# Fitting a nanobody to a DUF2007 domain

The surface this nanobody covers takes in a strand, parts of the neighbouring helices, a loop and the C-terminal tail of its target, a DUF2007 domain-containing protein from Bacteroidota. Every structure and binding change here was computed, not measured.

Target sequence: MTLEPDLTKIFTGRDVLVHILKDELETVGIGAMIRDDFYSGALAGFGGTPNIVDLFVLTEDHSKAEEIVNDFIERNLE

Starting nanobody: QVQLVESGGSLVQPGGSLRLSCAASGRISSRVSLGWFRQAPGKEREFVAAIKLSDGSTNYADSAKGRFTLSRDNTKNTVYLQMNSLKPDDTAVYYCAAIYDLKVGGITDYSIYWGQGTQVTVSS

The two are predicted to dock like this:
Amino acid sequence: MTLEPDLTKIFTGRDVLVHILKDELETVGIGAMIRDDFYSGALAGFGGTPNIVDLFVLTEDHSKAEEIVNDFIERNLE
Amino acid sequence: QVQLVESGGSLVQPGGSLRLSCAASGRISSRVSLGWFRQAPGKEREFVAAIKLSDGSTNYADSAKGRFTLSRDNTKNTVYLQMNSLKPDDTAVYYCAAIYDLKVGGITDYSIYWGQGTQVTVSS
């Protein structure tokens, strides 16, 4: 059972995207951590076997990080 | 941010049927896919089925084809997973998911948001 590193998952996606978003968060002073997850078969139905990872921030940064993540998604939506 | 609430998980006998519901609210684009993933104990989370809101196209994992049907209620941003001929191997936590198609610097990718999950148990 995890004792309280007060982390919140803010984004899940391909490792390339996650690294781009991590850099954006750190540019504004928000620390972010990447964790590999067990999603290896999760997106087989969308073609290919992408590297899916999770991005975490401190829970105290959640609101600010969420806005940055939402803006990232909106400006890059197909 | 999108919010997803799953319901309908239950205990059911082999050969039985169950309908899962997922209500989506908050920031929802018509360019999103809504669907279902599942995770059995000790296994990786896996794709089950998804429907693209913009055109209604569906995609099913091989394990779901012929037994599961995904549908939507256009008026409520709600998707349903009708599961028939259930087998013990279908026992899992089922997660509703919102899948966003992204293009960043010419690279096509996606992001996924998950609900909290609903337990489906198929046991005699």
């Amino acid at each position: 059972m995890t004792l309280e590193p007060d982390l919140t998952k803010i984004f899940t996606g391909r490792d390339v995207l996650v690294h781009i978003l991590k850099d954006e968060l750190e540019t504004v002073g928000i620390g972010a951590m990447i964790r590999d997850d067990f999603y290896s078969g999760a997106l087989a139905g969308f073609g290919g076997t992408p590297n899916i990872v999770d991005l975490f921030v401190l829970t105290e940064d959640h609101s600010k990080a969420e806005e940055i993540v939402n803006d990232f998604i909106e400006r890059n939506l197909e | 941010q999108v919010q997803l609430v799953e319901s309908g998980g239950s205990l059911v006998q082999p050969g039985g049927s169950l309908r899962l519901s997922c209500a989506a609210s908050g920031r929802i684009s018509s360019r999103v896919s809504l669907g279902w993933f599942r995770q059995a104990p000790g296994k990786e989370r896996e794709f089950v089925a998804a429907i693209k809101l913009s055109d209604g196209s569906t995609n099913y994992a091989d394990s779901a084809k012929g037994r599961f049907t995904l549908s939507r209620d256009n008026t409520k941003n709600t998707v349903y997973l009708q599961m028939n001929s259930l087998k013990p191997d279908d026992t899992a936590v089922y997660y509703c998911a919102a899948i966003y198609d992204l293009k960043v610097g010419g690279i096509t990718d996606y992001s996924i948001y998950w609900g909290q999950g609903t337990q489906v148990t198929v046991s005699s």

Residues are numbered sequentially along each chain, without an antibody numbering scheme. Each design made one or more swaps in the parent, the best nanobody up to that point.

## CDR3 and the target's strand and helices

R31H + D101I + S111Y changed the starting nanobody's first and third binding loops, CDR1 and CDR3, whose contacts were unknown because it had no reliable placement. The swaps appeared detrimental to predicted binding. The variant could not be placed either, leaving the loss unexplained.

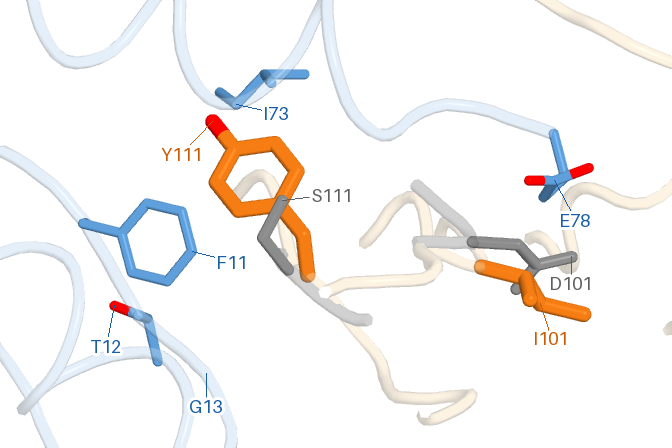
S111Y and D101I, with old side chains in gray, new ones in orange, and target residues including Phe11, Ile73 and Glu78 in blue. The close-ups each come from a single predicted structure, whose polar contacts are dashed; the text follows the consensus of the predictions, so the two can differ.

D101F + Y110F put phenylalanines at two CDR3 positions with no known partners. Applied to the parent, the pair was about neutral for modelled binding. Placement stayed uncertain, and neither swap was kept.

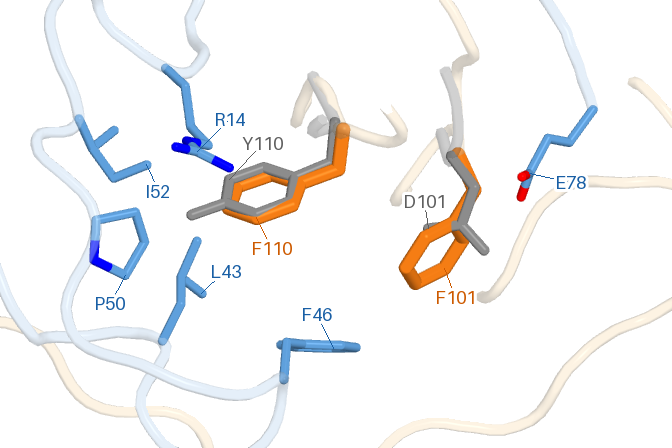
Y110F and D101F near target Arg14, Leu43, Phe46 and Glu78.

S111L replaced a small polar CDR3 serine, also without known contacts. Predicted binding seemed stronger, and this design became the parent. The nanobody now had a defined position, with Leu111 against target Phe11, Leu17, Leu21 and Ile73. Leucine probably anchored the loop by filling this hydrophobic patch between strand and helices.

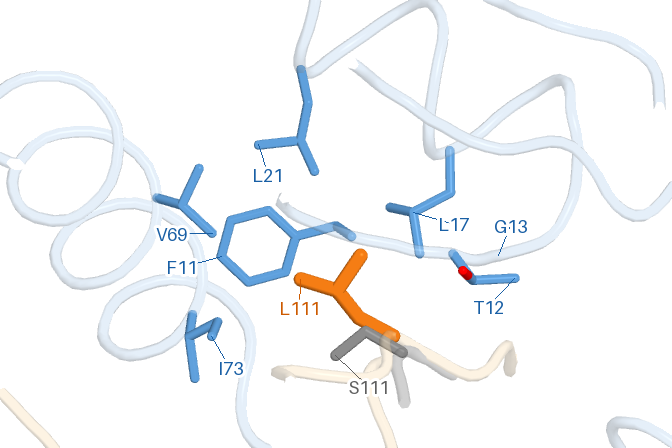
S111L among target Phe11, Leu17, Leu21 and Ile73.

## Around the target's C-terminal end

S29D + R31G + S33I altered CDR1, where Ser29 grazed target Leu77, Arg31 lay against target Glu78, and Ser33 brushed target Phe46. The variant was predicted to be a far weaker binder. It lost its defined placement, perhaps partly because removing a positive charge and adding a negative one suited the acidic tail poorly.

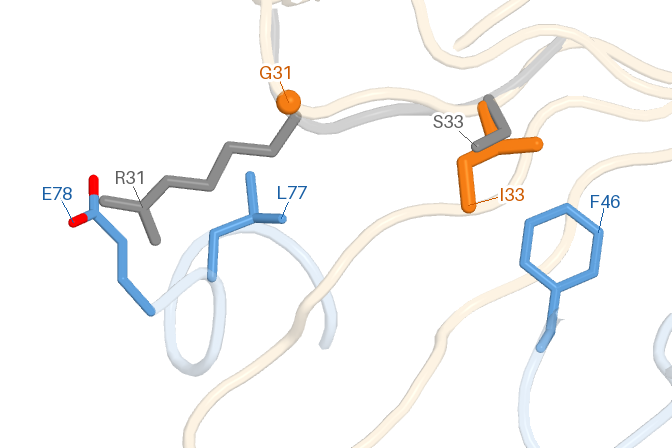
R31G and S33I overlaid on the parent's pose, beside target Phe46, Leu77 and Glu78.

Y100L + L102Y + L111V changed the Leu111 anchor and two other CDR3 residues. Tyr100 and Leu102 both touched target Ile73 and Leu77, and Leu102 also reached target Leu17, Phe72 and Asn76. In the model, the binder held the target far less firmly. No dependable arrangement emerged, suggesting that this hydrophobic cluster needed particular shapes, though no single swap could be blamed.

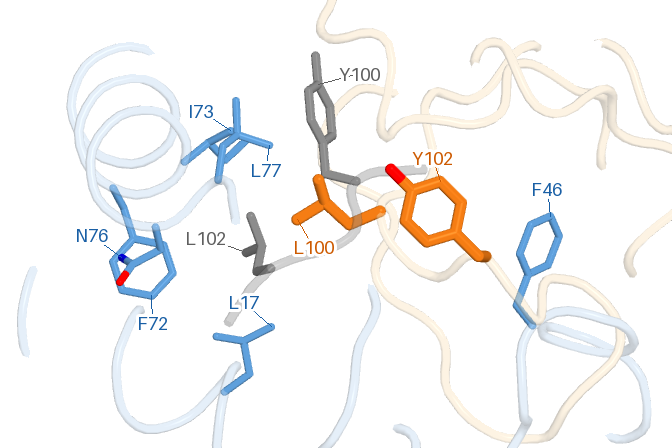
L102Y and Y100L overlaid on the parent's pose, near target Leu17, Phe72, Ile73 and Leu77.

S33W + D101P + D109E replaced Ser33, which skimmed target Phe46; Asp101, which skimmed target Leu77 and Glu78; and Asp109, which touched target Leu17 and formed a salt bridge with target Arg14. The combination appeared highly beneficial to predicted binding and became the parent.

Trp33 now rested on target Phe46, Pro101 made a backbone hydrogen bond with target Glu78, and Glu109 kept the bridge while reaching target Val16. Binder Lys103 also gained a salt bridge to target Glu78. A broader aromatic surface, a stiffer loop and less repulsion at the tail may all have contributed.

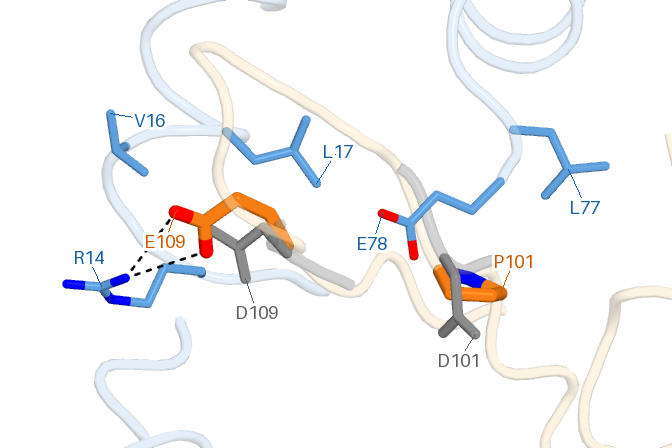
D109E and D101P with target Arg14, Val16, Leu17, Leu77 and Glu78.

R31K exchanged an arginine that lay along target Leu77 and Glu78 and hydrogen-bonded to the former's backbone. The swap was essentially neutral for computed binding and was not kept. Lysine touched both residues without that bond, which suggests the bond mattered little.

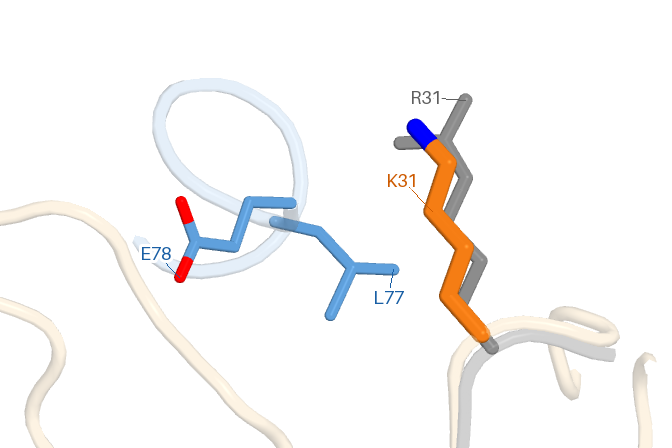
R31K beside target Leu77 and Glu78.

## The centre of the interface

W33Y + E109W + Y113V changed Trp33 on target Phe46, Glu109 at target Arg14, and Tyr113, which covered target Ile10, Phe11 and Ile73. Predicted binding seemed far weaker than the parent's. Tyr33 kept its partner, but Trp109 could not form the salt bridge and Val113 scarcely reached the strand. Either loss could have mattered.

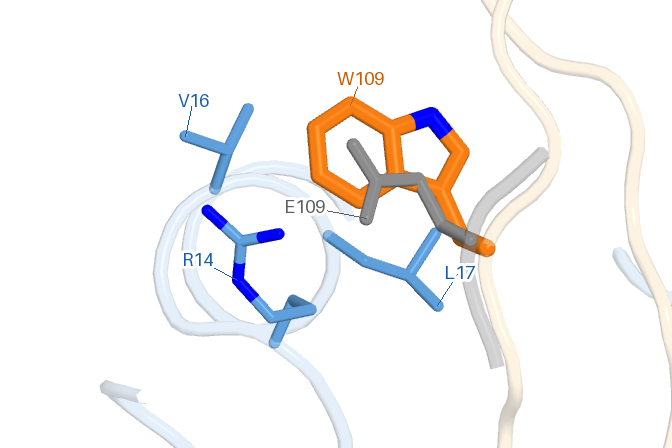
E109W against target Arg14, Val16 and Leu17.

L102F enlarged the leucine nestled among target Leu17, Phe72, Ile73, Asn76 and Leu77. This variant was a far weaker binder in the model and could no longer be placed reliably. Both side chains are hydrophobic, so the likely problem was shape: a rigid ring where a smaller, branched group had fitted.

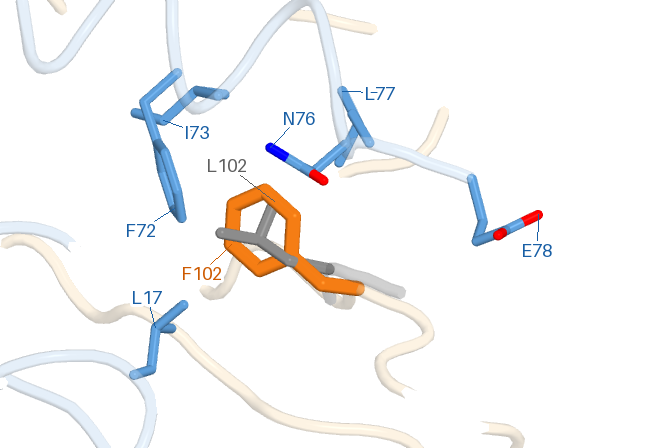
L102F among target Leu17, Phe72, Ile73, Asn76 and Leu77.

I112H replaced an isoleucine that touched target Leu43 and shared a backbone hydrogen bond with target Thr12. The binder was predicted to hold on far less firmly. It shifted and lost that bond, leaving His112 only glancing contacts with the target loop around Leu43 and Phe46. Isoleucine's nonpolar packing had probably helped keep the backbones aligned.

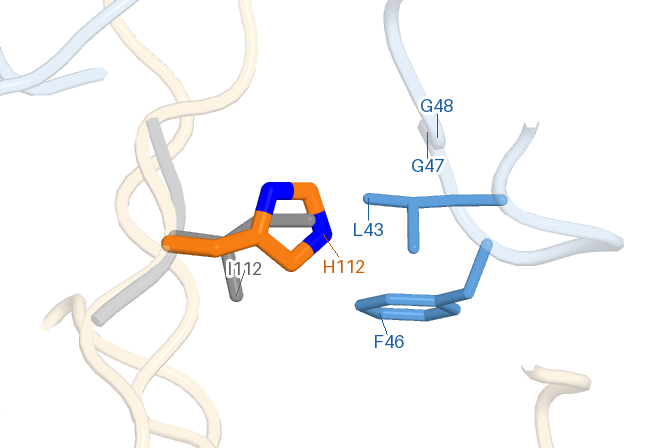
I112H with the parent overlaid on the new pose, near target Leu43, Phe46, Gly47 and Gly48.

W33D + Y110F altered two residues lying on target Phe46; Tyr110 also bonded to its backbone and touched target Leu43. The pair appeared detrimental to predicted binding. Both new residues still met target Phe46, but Phe110 lacked tyrosine's other contacts. A charged aspartate was probably a poor substitute for tryptophan against that ring.

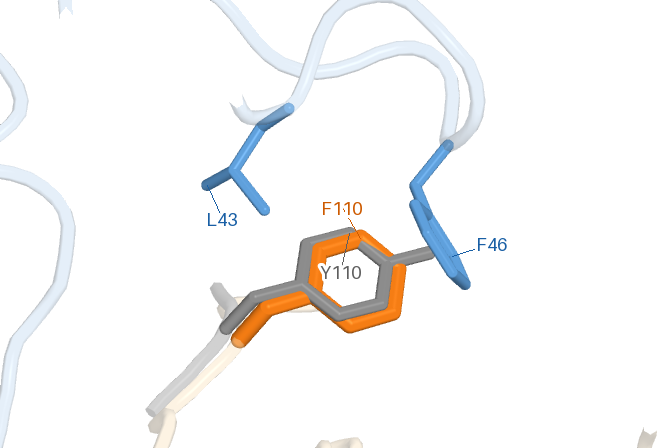
Y110F beside target Leu43 and Phe46.

L102I + L111F + I112T changed both leucines facing target Leu17 and Ile73, plus the isoleucine paired with target Thr12. Applied to the parent, the set strongly disfavored modelled binding. No trustworthy placement remained, consistent with tight shape requirements here, although the swaps' effects could not be separated.

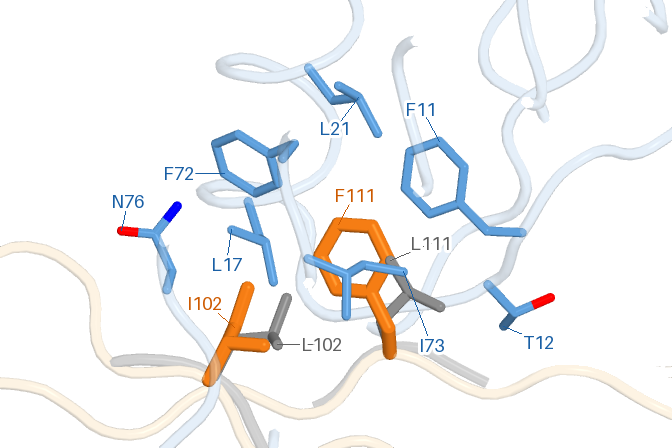
L102I and L111F near target Phe11, Leu17, Phe72 and Ile73.

## The charged rim and the target's loop

R31Q + T108Y + Y113G replaced Arg31 at the target's tail, Thr108, which hydrogen-bonded to target Glu78, and Tyr113 on the target's strand. Computed binding strength fell far below the parent's. Gln31 and Tyr108 still touched the tail, but the bond from position 108 and the Lys103 salt bridge disappeared. Gly113 only brushed target Phe11, so lost aromatic packing plausibly contributed.

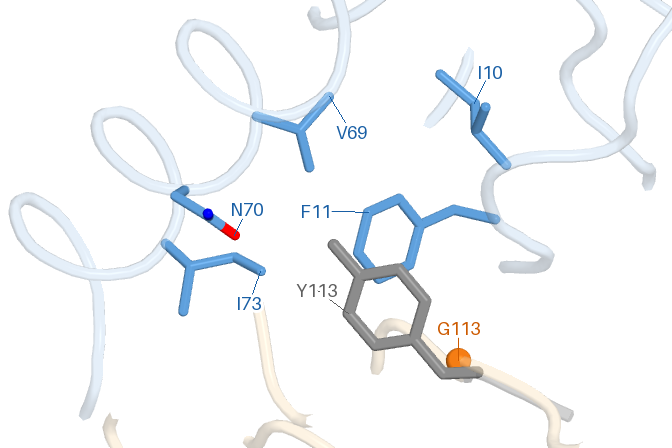
Y113G near target Ile10, Phe11 and Ile73.

R27K changed a CDR1 arginine that formed a salt bridge with target Glu74. The variant was predicted to bind much like the parent, which stayed. Lys27 found no stable partner, so this peripheral bridge was probably worth little.

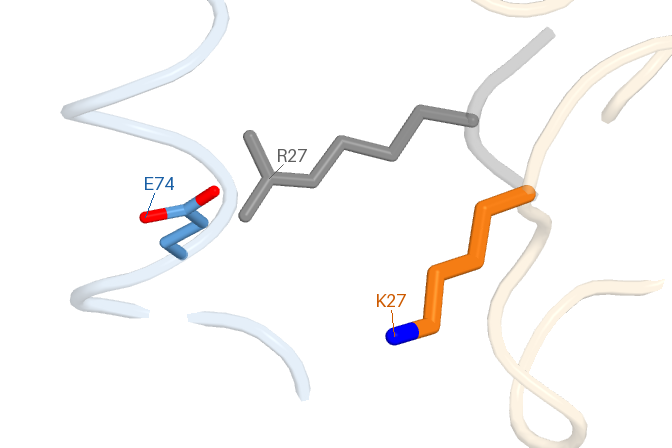
R27K near target Glu74.

W33A + T108Y took the tryptophan off target Phe46 and the threonine off target Glu78. The modelled binder held the target less firmly. Both replacements touched the same partners, but the position 108 hydrogen bond and the Lys103 bridge were again missing. Those losses, or alanine's smaller surface, could explain the drop.

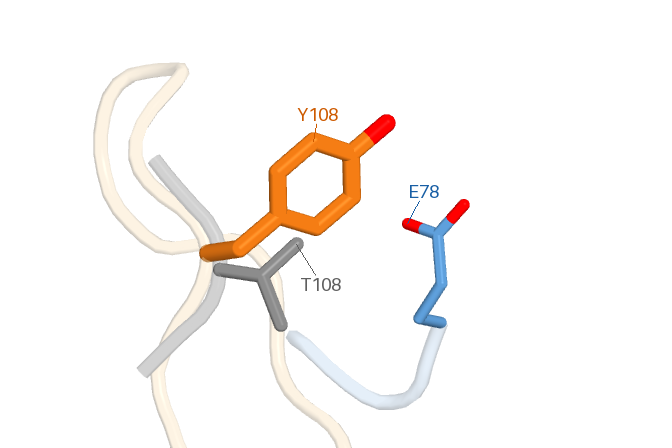
T108Y beside target Glu78.

I107R + Y110F changed Ile107, which had no lasting contact, and Tyr110, which lay on target Leu43 and Phe46. The pair appeared beneficial to predicted binding and was carried forward. Phe110 kept both partners without the hydrogen bond, Arg107 sat near the like-charged target Arg14, and the Lys103 bridge was lost. These contacts do not explain the gain, but it casts suspicion on W33D in the earlier pairing with Y110F.

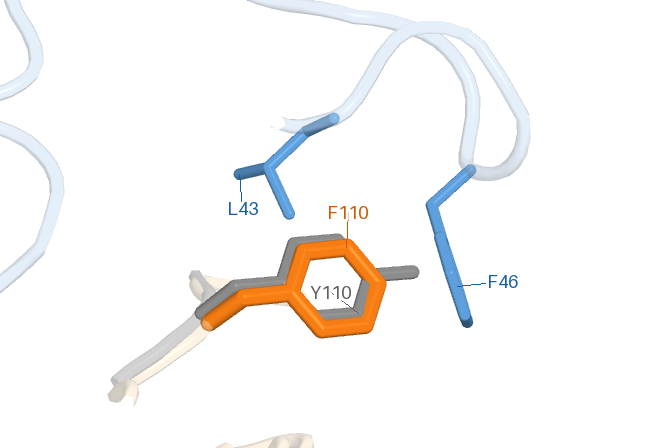
Y110F with target Leu43 and Phe46.

A50R + Y100V replaced CDR2's Ala50, against target Phe46, and Tyr100, against target Ile73 and Leu77. Applied to the new parent, the swaps disfavored computed binding. Arg50 gained a hydrogen bond to the backbone of target Ala44, but Val100 hardly reached its partners and binder Phe47 left target Phe46. Lost packing probably outweighed the new bond.

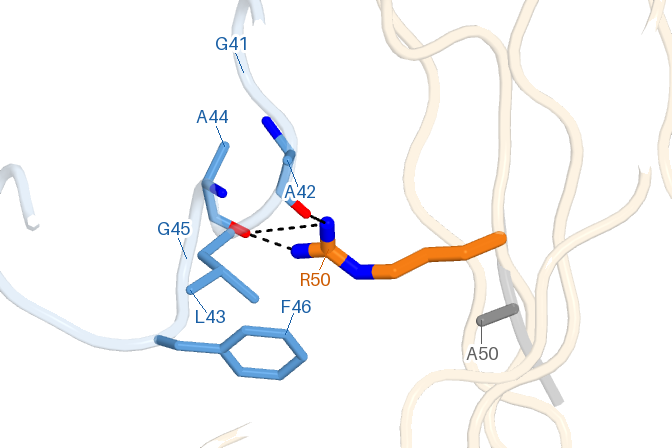
A50R beside the target loop from Gly41 to Phe46.

Y100P + L102Y + T108S changed the two CDR3 residues sharing target Ile73 and Leu77, and the threonine bonded to target Glu78. Predicted binding seemed far weaker than the parent's, and placement became uncertain. A ring at position 102 was a likely cause, given L102F, though proline may also have distorted the loop.

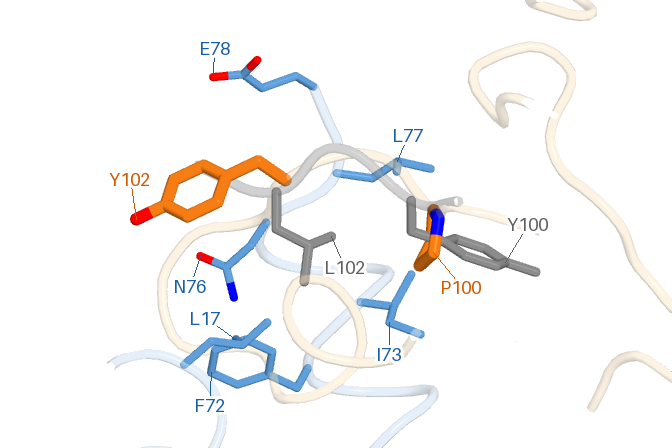
L102Y and Y100P overlaid on the parent's pose, near target Leu17, Phe72, Ile73 and Leu77.

R107L removed the binder's positive charge beside target Arg14. The variant was about level with the parent in expected binding and was not kept. Leu107 just grazed that arginine, suggesting that this edge position did not need a charge.

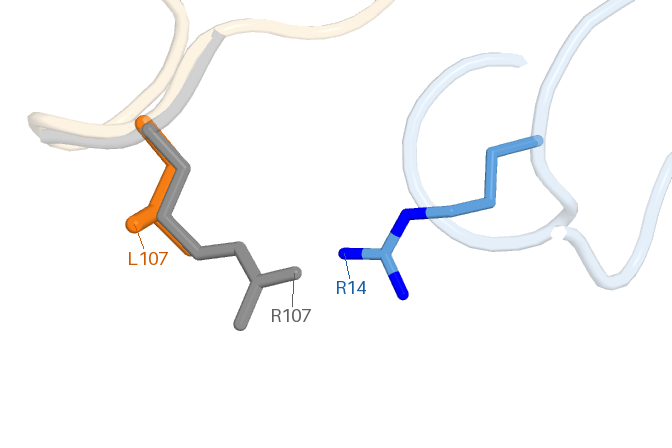
R107L near target Arg14.

## The interface as a whole

The best design combined S33W + D101P + I107R + D109E + Y110F + S111L. It had a confidently modelled interface and was predicted to bind far better than the starting nanobody.

Its sequence: QVQLVESGGSLVQPGGSLRLSCAASGRISSRVWLGWFRQAPGKEREFVAAIKLSDGSTNYADSAKGRFTLSRDNTKNTVYLQMNSLKPDDTAVYYCAAIYPLKVGGRTEFLIYWGQGTQVTVSS

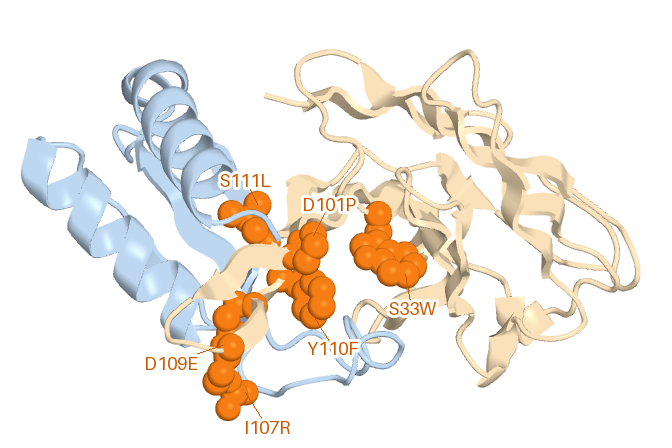
The whole complex, with the target pale blue, the binder pale orange and side chains changed from the start as orange spheres.

The predictions favored a closely fitted hydrophobic CDR3: leucines at 102 and 111 against target Leu17 and Ile73, flanked by tyrosines at 100 and 113, with Ile112 touching target Leu43 and pairing its backbone with target Thr12. Single swaps supported positions 102, 111 and 112 most directly.

Around that core, combined swaps favored aromatics at 33 and 110 for target Phe46, Glu109 for target Arg14, and Pro101 and Thr108 for target Glu78. Binder positions 27 and 31 accepted lysine, and 107 took arginine or leucine. The changes to avoid, by these predictions, were a ring at 102, histidine at 112 and, less certainly, small side chains at 33, 100 or 113.